# Fitting a Nanobody to a Mycobacterial Gamma-Glutamylcyclotransferase

A surface made largely of loops, where tryptophans and prolines lie among glycines, poses a mixed chemical problem: its rings are nonpolar, while its backbone offers polar groups. Such a site on a gamma-glutamylcyclotransferase from Mycobacteriaceae was the target for a nanobody. Binding was never measured; all structures and outcomes here came from a structure prediction model.

Target sequence: MTARVFVYGTLKPGQHRWPALARFADGEQVDARVPGLLFDPGWGWPAAVFDPDHPEDVPGVVVAIEPDSIREALATLDDIEGVAAGLFERVLLDVGGAPCWAYHWPGPTAQFRRIPCWPPPGTG

Starting nanobody: QVQLVETGGGSVQAGDSLTLSCAASERLSDFLILGWYRQVPGKEREPVAALLVVNDSINYADSVEGRFTISRDNAKNTMYLRMSSLKPEDTAVYYCAALGLNRAGKNHLYWGQGTQVTVSS

Backbone model:
């Protein structure tokens, strides 16, 4: 079971949900980009649709998790991301040639604004 | 299946208040997200307010925060958008929306028909 998670929204360092992840963090946080699209539903958090064949990518941060805490960390993140209710799906990505957990948006995107990153830039 | 019906739109003067209602054909507690969007002709539909059903956390667009309030009444299967201090730039067709599971078990965003709000200066 990998002890790495890729975060791209409110769980990133400096964002308002970071404290919930930070207490499990072990090591450096590393910037990364993962193939896919990022959307802003207008609900206060972004939604990423990951696709390894997509020419665009989603910027985010890989966070290493203390190995003895990985089950508790994933349970906490799953609750935040509404996995049990079907809001987000926890998926396994290839990030830098190694497996990494992430939260994929399985729902509709047609009415959401595409954004290059979270939080969205003001003018660019 | 799921039907959302907006009422309460109309024409008002700048500075006035107006409350929109959205009646749902199913229980509001069965949805994940309840929200309001608006659309100005020639522009994309934009989010205004959203409520996450599990814990009632709310988000507003920056342009309406402090002036608009989303709420719901589960007993009436109705959500509301109370709009105060209305400005001419709030003129739009307002849509209620709900995110919920469809028959295939996939999240689907359901929409109302829209109601016109016109704010004169």
């Amino acid at each position: 079971m990998t002890a790495r998670v890729f975060v791209y929204g409110t769980l990133k360092p400096g964002q308002h949900r970071w404290p919930a992840l930070a207490r499990f963090a072990d090591g450096e946080q590393v910037d990364a980009r993962v193939p896919g699209l990022l959307f802003d539903p207008g609900w206060g958090w972004p939604a990423a649709v990951f696709d390894p064949d997509h020419p665009e990518d989603v910027p985010g941060v890989v966070v290493a998790i203390e190995p003895d805490s990985i089950r508790e960390a994933l349970a906490t993140l799953d609750d935040i991301e509404g996995v049990a209710a079907g809001l987000f799906e926890r998926v396994l990505l290839d990030v830098g040639g190694a497996p990494c957990w992430a939260y994929h948006w399985p729902g509709p995107t047609a009415q959401f604004r595409r954004i290059p990153c979270w939080p969205p830039p003001g003018t660019g | 299946q799921v039907q959302l019906v907006e009422t309460g739109g109309g024409s008002v003067q700048a500075g006035d208040s107006l409350t929109l209602s959205c009646a749902a054909s199913e229980r509001l507690s069965d949805f994940l997200i309840l929200g309001w969007y608006r659309q100005v002709p020639g522009k994309e539909r934009e989010p205004v307010a959203a409520l996450l059903v599990v814990n009632d956390s709310i988000n507003y667009a920056d342009s309406v925060e402090g002036r608009f309030t989303i709420s719901r009444d589960n007993a009436k299967n109705t959500m509301y958008l109370r709009m105060s201090s209305l400005k001419p730039e709030d003129t739009a067709v307002y849509y209620c929306a709900a995110l919920g599971l469809n028959r295939a078990g996939k999240n689907h965003l359901y929409w109302g028909q829209g109601t016109q709000v016109t704010v004169s200066s």

Residues are numbered sequentially along each chain, without an antibody numbering scheme. Each trial mutated the working design, the best so far, and was compared with it. Mutations were carried forward only when predicted binding improved.

## Trial 1: L99F

Leu99, in the binder's CDR3 loop, lay against target Trp43, Trp105 and Pro108. After L99F, the binder was predicted to hold the target more loosely. Phenylalanine reached the same partners, so the contacts did not explain the decline.

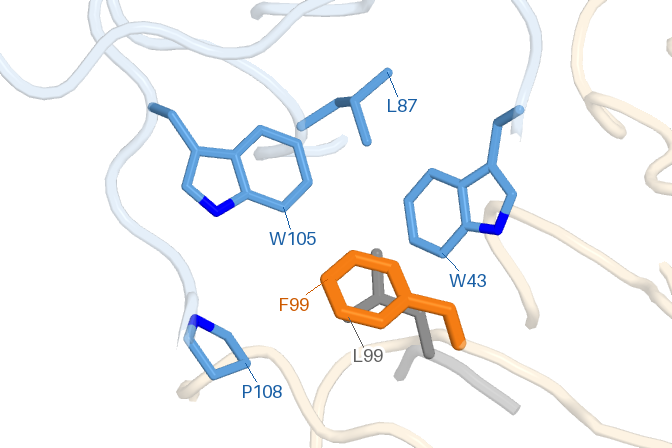
L99F beside target Trp43, Leu87, Trp105 and Pro108, with the old side chain gray, the new one orange and target residues blue. Dashes in these pictures mark polar contacts in a single prediction; some don't hold up in repeat predictions, and the text doesn't count them.

## Trial 2: L32M and I33R

In CDR1, Leu32 rested on target Ala85 and Leu87, and Ile33 on target Trp43 and Trp45. With L32M and I33R, the modelled complex seemed far more loosely bound. No reliable binding arrangement emerged. A long, charged arginine may have fitted poorly between the tryptophans, although methionine could also have contributed.

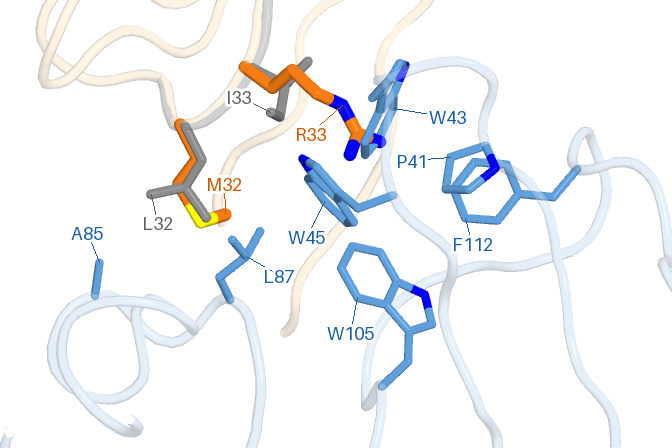
L32M and I33R overlaid on the earlier pose, near target Trp43, Trp45, Ala85 and Leu87.

## Trial 3: I33T and N107S

Ile33 contacted the target's Trp43 and Trp45, while Asn107 in CDR3 hydrogen-bonded to the backbone of target Gly86. The predicted interface with I33T and N107S was much weaker. The model could not place the binder with confidence. Threonine offers less nonpolar surface and serine less reach, and either might have mattered.

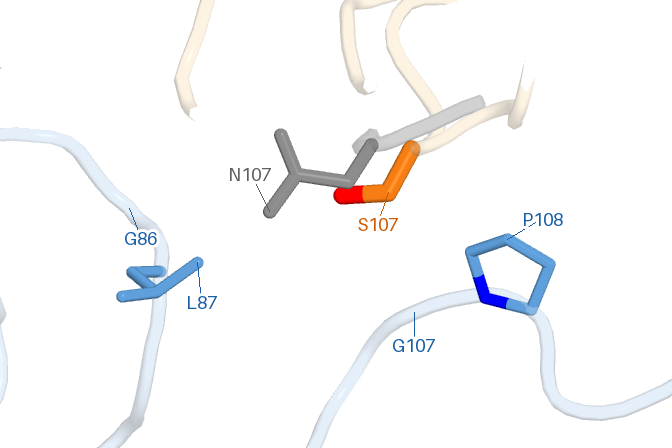
N107S near target Gly86, Leu87, Gly107 and Pro108.

## Trial 4: L52N

Leu52 in CDR2 had no lasting contact with the target. Adopting L52N was predicted to improve binding, and it entered the working design. Asparagine only grazed target Trp45, too little to explain the gain; an indirect effect on the loop was possible.

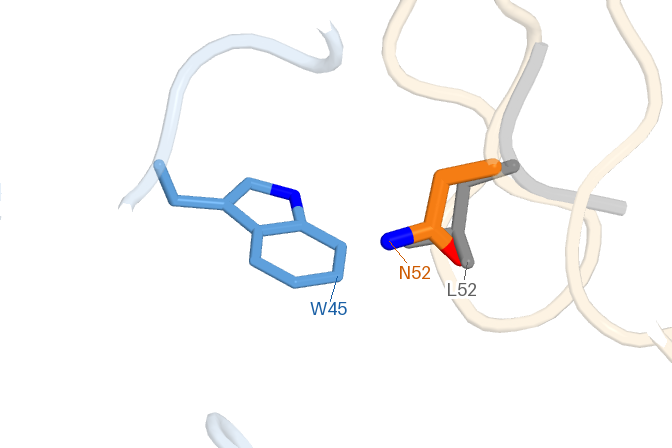
L52N beside target Trp45.

## Trial 5: N107R and H108E

The binder's Asn107 now hydrogen-bonded to the backbone of target Gly86 and Leu87, and its His108 brushed target Pro108. According to the model, N107R with H108E probably raised affinity, and both were kept.

Arginine preserved those bonds, added another to the backbone of target Gly107, and lay against target Trp105 and Pro106. Its length and hydrogen-bond donors plausibly suited this stretch of backbone. Glutamate still only brushed Pro108, while binder Ile33 picked up contacts with target Trp45 and Leu87. Neither mutation could be credited alone.

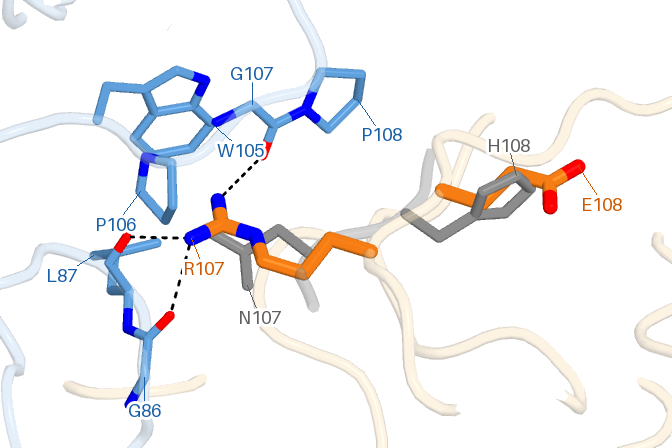
N107R and H108E near target Gly86, Leu87, Trp105, Pro106, Gly107 and Pro108.

## Trial 6: L99P

Leu99 still sat against target Trp43, Trp105 and Pro108. The computed outlook for L99P was strongly negative, with no dependable pose. Proline lacks leucine's reach and restricts the backbone, so it may have both emptied this space and distorted CDR3.

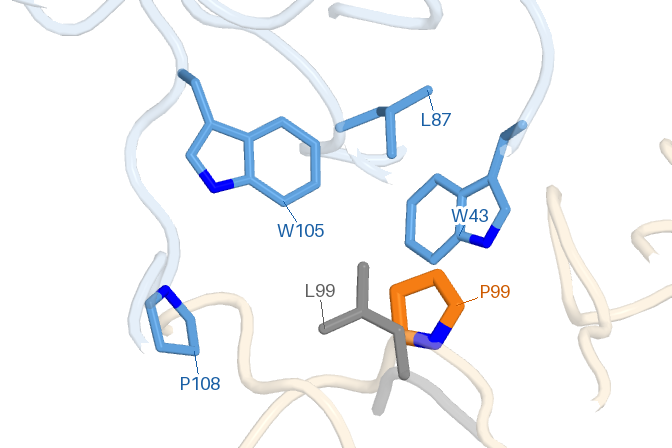
L99P among target Trp43, Leu87, Trp105 and Pro108.

## Trial 7: I33W and N55V

Ile33 touched target Trp43, Trp45 and Leu87, while Asn55 in CDR2 skimmed target Arg17 and Ile80. After I33W and N55V, the binder's predicted grip was far looser. Its placement became uncertain. Tryptophan may have been too bulky, or valine a poor neighbour for the target's arginine.

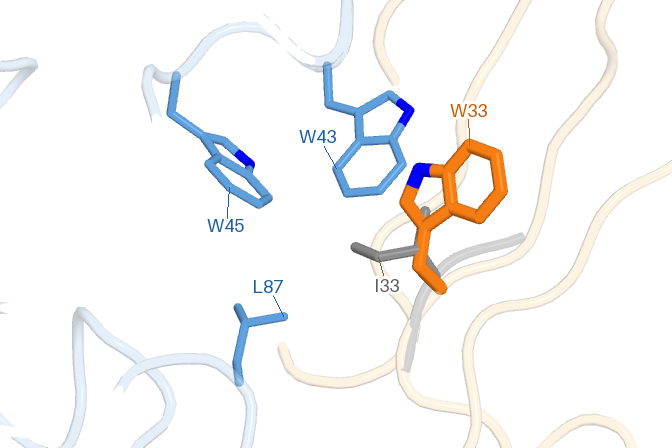
I33W beside target Trp43, Trp45 and Leu87.

## Trial 8: L32H and R107K

Leu32 covered target Ala85 and Leu87. Arg107 bonded to the backbone of target Gly86, Leu87 and Gly107 and lay along Trp105 and Pro106. With L32H and R107K, the modelled complex seemed much less tightly bound.

Histidine touched Ala85 and bonded to its backbone, but both it and binder Ile33 lost Leu87. Lysine lay against Leu87, Trp105 and Gly107, bonding only to Gly86. Poorer CDR1 packing was a plausible cause that the new hydrogen bond did not offset, though lysine's share was unresolved.

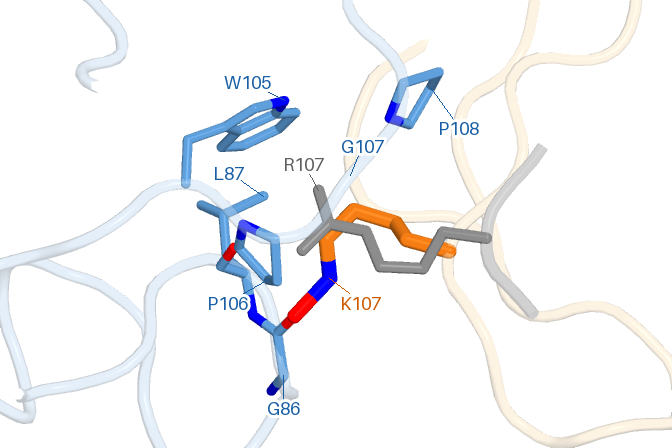
R107K near target Gly86, Leu87, Trp105 and Gly107.

## Trial 9: N59V and L99D

Asn59 in CDR2 hydrogen-bonded to the backbone of target Gly42 and touched Trp43 and Gly44; Leu99 met target Trp43, Trp105 and Pro108. The interface with N59V and L99D was computed to be far weaker.

Each replacement retained only Trp43, and binder Arg107 lost its bond to target Gly107. Valine's side chain cannot hydrogen-bond, and aspartate put a charge among nonpolar rings, so both were plausible liabilities.

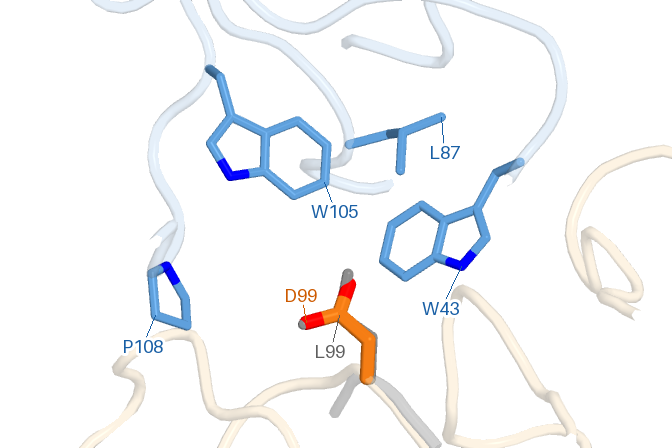
L99D among target Trp43, Leu87, Trp105 and Pro108.

## Trial 10: R107L and L109K

Arg107 bonded to target backbone at Gly86, Leu87 and Gly107, while Leu109, also in CDR3, leaned on target Gln111. Taking on R107L and L109K was expected to bring a large loss of binding. The model found no convincing pose. Leucine removed hydrogen-bond donors and lysine put a charge at a packing position, but their effects could not be separated.

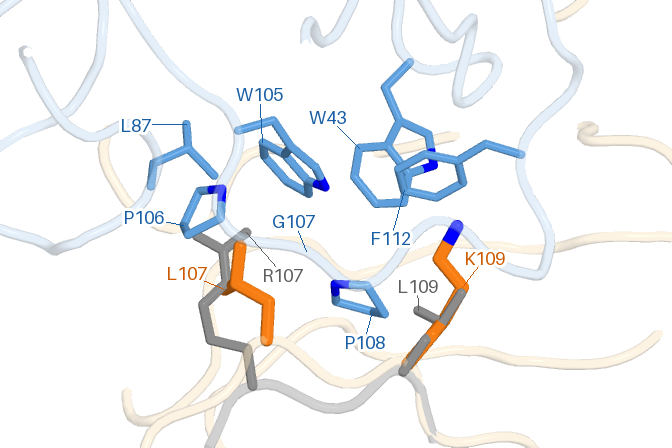
R107L and L109K overlaid on the earlier pose, near target Leu87, Trp105, Pro106, Gly107 and Pro108.

## Trial 11: L99F

Leu99, still against target Trp43, Trp105 and Pro108, was again replaced, now in a design carrying L52N, N107R and H108E. According to the model, L99F probably left affinity about unchanged, so leucine stayed.

The ring kept leucine's partners and added target Leu87, but binder Ile33 lost target Trp45 and Leu87. One contact may simply have displaced others. The contrast with Trial 1 suggested that a mutation's effect depended on the surrounding sequence.

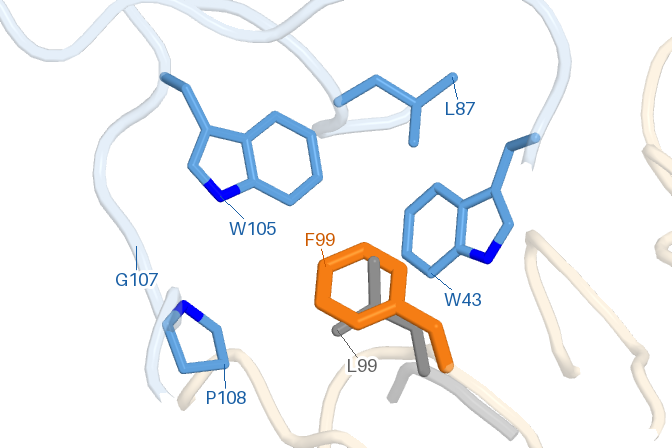
L99F among target Trp43, Leu87, Trp105 and Pro108.

## Trial 12: L32V

Leu32 spanned target Ala85 and Leu87. The predicted binding outlook for L32V was negative. Valine kept Leu87 but lost Ala85, and binder Arg107 lost its bond to target Gly107. Nonpolar character alone was apparently insufficient; leucine's extra length probably mattered.

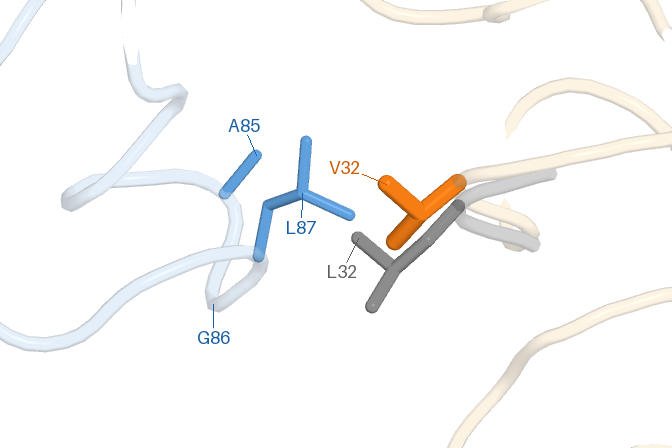
L32V beside target Ala85, Gly86 and Leu87.

## Trial 13: L99I

Leu99 reached target Pro108 as well as Trp43 and Trp105. After L99I, the binder was predicted to hold on far more weakly. Isoleucine kept the tryptophans but missed Pro108, and the binder's framework Tyr37 lost its hydrogen bond to the backbone of target Pro41. Since these side chains are isomers, shape was the likely cause: isoleucine branches closer to the backbone.

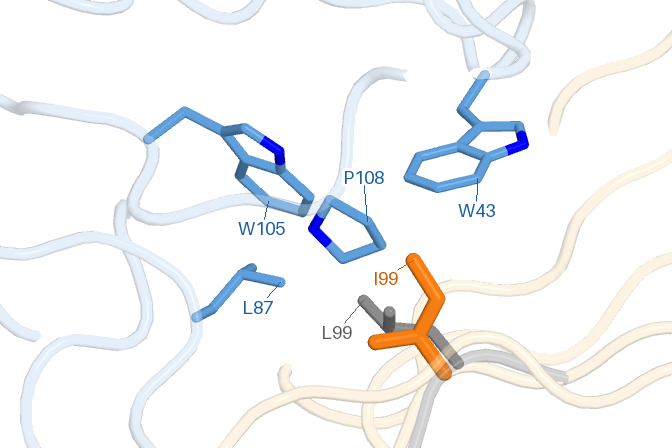
L99I among target Trp43, Leu87, Trp105 and Pro108.

## Trial 14: L32N and L109T

Leu32 rested on target Ala85 and Leu87, and Leu109 on target Gln111. With L32N and L109T, the modelled complex seemed far looser. It had no well-defined pose. Both replacements were smaller and more polar, so lost nonpolar packing at either position could have been responsible.

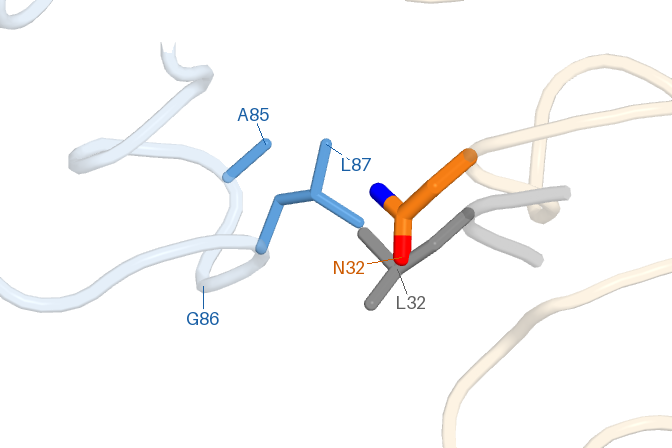
L32N beside target Ala85, Gly86 and Leu87.

## Trial 15: R107T

Arg107 bonded to the backbone of target Gly86, Leu87 and Gly107 and contacted Trp105 and Pro106. The interface with R107T was predicted to be about as strong as before, and arginine was retained.

Threonine merely grazed target Gly86, Pro106, Gly107 and Pro108, and binder Ile33 lost target Leu87. Arginine's extensive contacts thus appeared dispensable here, perhaps because ordering and desolvating a long side chain cost about what they repaid. This cautioned against blaming position 107 alone for Trials 8 and 10.

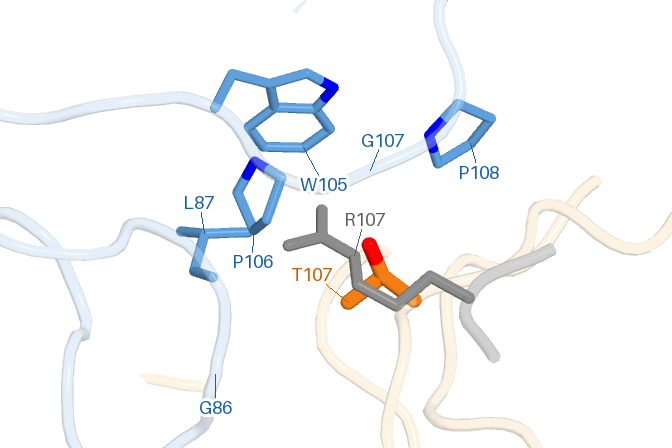
R107T near target Gly86, Pro106, Gly107 and Pro108.

## Trial 16: L99F and E108L

Leu99 met target Trp43, Trp105 and Pro108, and binder Glu108 lightly touched that same proline. Adopting L99F with E108L was expected to make little difference to binding, and neither was kept.

Phenylalanine again gained target Leu87 while binder Ile33 lost Trp45 and Leu87. The new leucine made no persistent contact. The resemblance to Trial 11 suggested that binder position 108 contributed little.

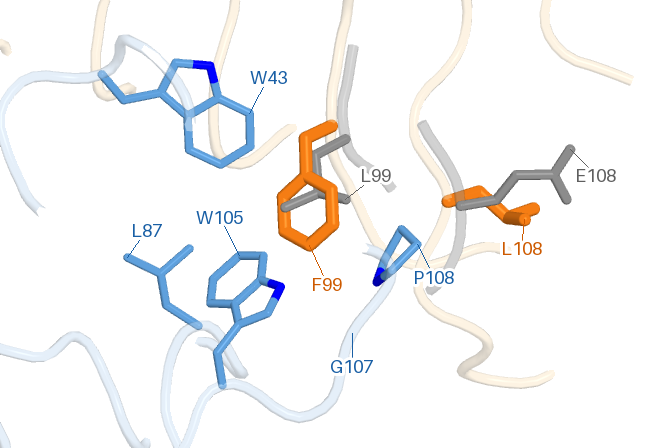
L99F and E108L near target Trp43, Leu87, Trp105 and Pro108.

## Trial 17: N55D and L101F

Asn55 lay at the fringe of target Arg17 and Ile80, while Leu101 in CDR3 had no consistent target contact. According to the model, N55D with L101F probably increased affinity, and both joined the working design.

Aspartate formed a salt bridge with Arg17, and phenylalanine settled on target Gly86, where the absence of a side chain lets a ring approach closely. Binder Arg107 gained a salt bridge with target Glu89, giving up Trp105 and its bonds to Leu87 and Gly107. Charge pairing and added packing could each have helped.

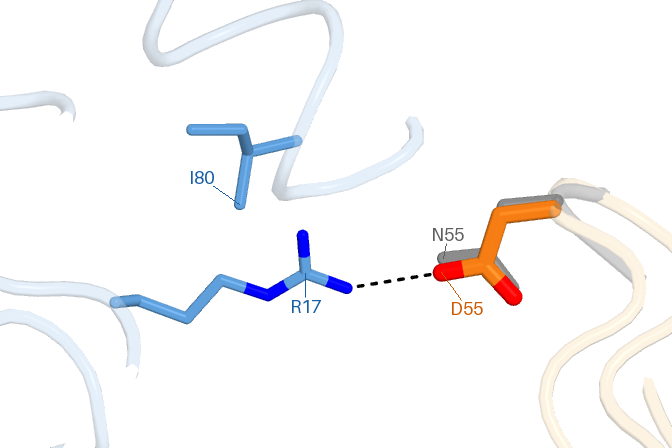
N55D beside target Arg17 and Ile80.

## Trial 18: I33V

Ile33 contacted target Trp43, Trp45 and Leu87. The computed outlook for I33V was roughly neutral, so isoleucine remained. Valine touched only Trp43, suggesting that a compact nonpolar group against this tryptophan was sufficient.

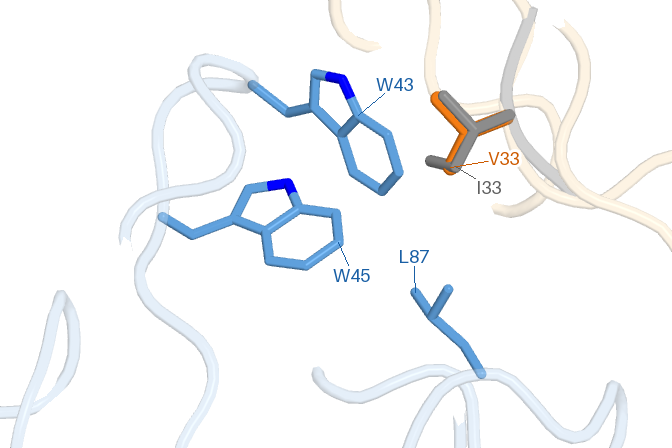
I33V beside target Trp43, Trp45 and Leu87.

## What the predictions favor

The best design came from Trial 17 and carried L52N, N55D, L101F, N107R and H108E. It was predicted to bind far better than the starting nanobody, with a confidently modelled interface.

Final nanobody: QVQLVETGGGSVQAGDSLTLSCAASERLSDFLILGWYRQVPGKEREPVAALNVVDDSINYADSVEGRFTISRDNAKNTMYLRMSSLKPEDTAVYYCAALGFNRAGKRELYWGQGTQVTVSS

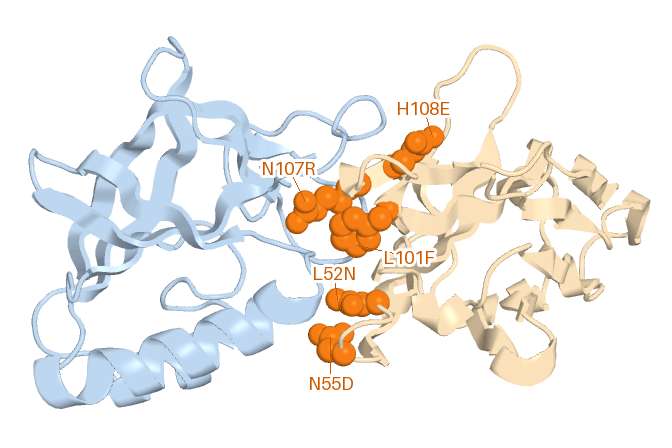
The final complex, with the target pale blue, the binder pale orange and side chains that differ from the start as orange spheres.

Target Trp43 was the hub, met by binder Ile33, Ala50, Asn59 and Leu99 and hydrogen-bonded by Tyr37. Around it, the predictions favored well-fitted nonpolar side chains: leucine at binder position 99 against target Trp43, Trp105 and Pro108, leucine at 32 across Ala85 and Leu87, and isoleucine or valine at 33. Phenylalanine at 99 was at best neutral.

Elsewhere on the binder, they favored asparagine at 52 and, as a pair, aspartate at 55 facing target Arg17 and phenylalanine at 101 over target Gly86. Asn59 supplied a bond to target Gly42's backbone. Binder Arg107 paired with target Glu89, although threonine had served about as well before that bridge formed.

The clearest things to avoid were proline or isoleucine at 99 and valine at 32. Polar or charged groups at 32, 33 and 99, tryptophan at 33, and replacements of Asn59 or Leu109 were also disfavored, though only within paired mutations. Above all, the predictions favored preserving the shape of the nonpolar core while pairing charges around it.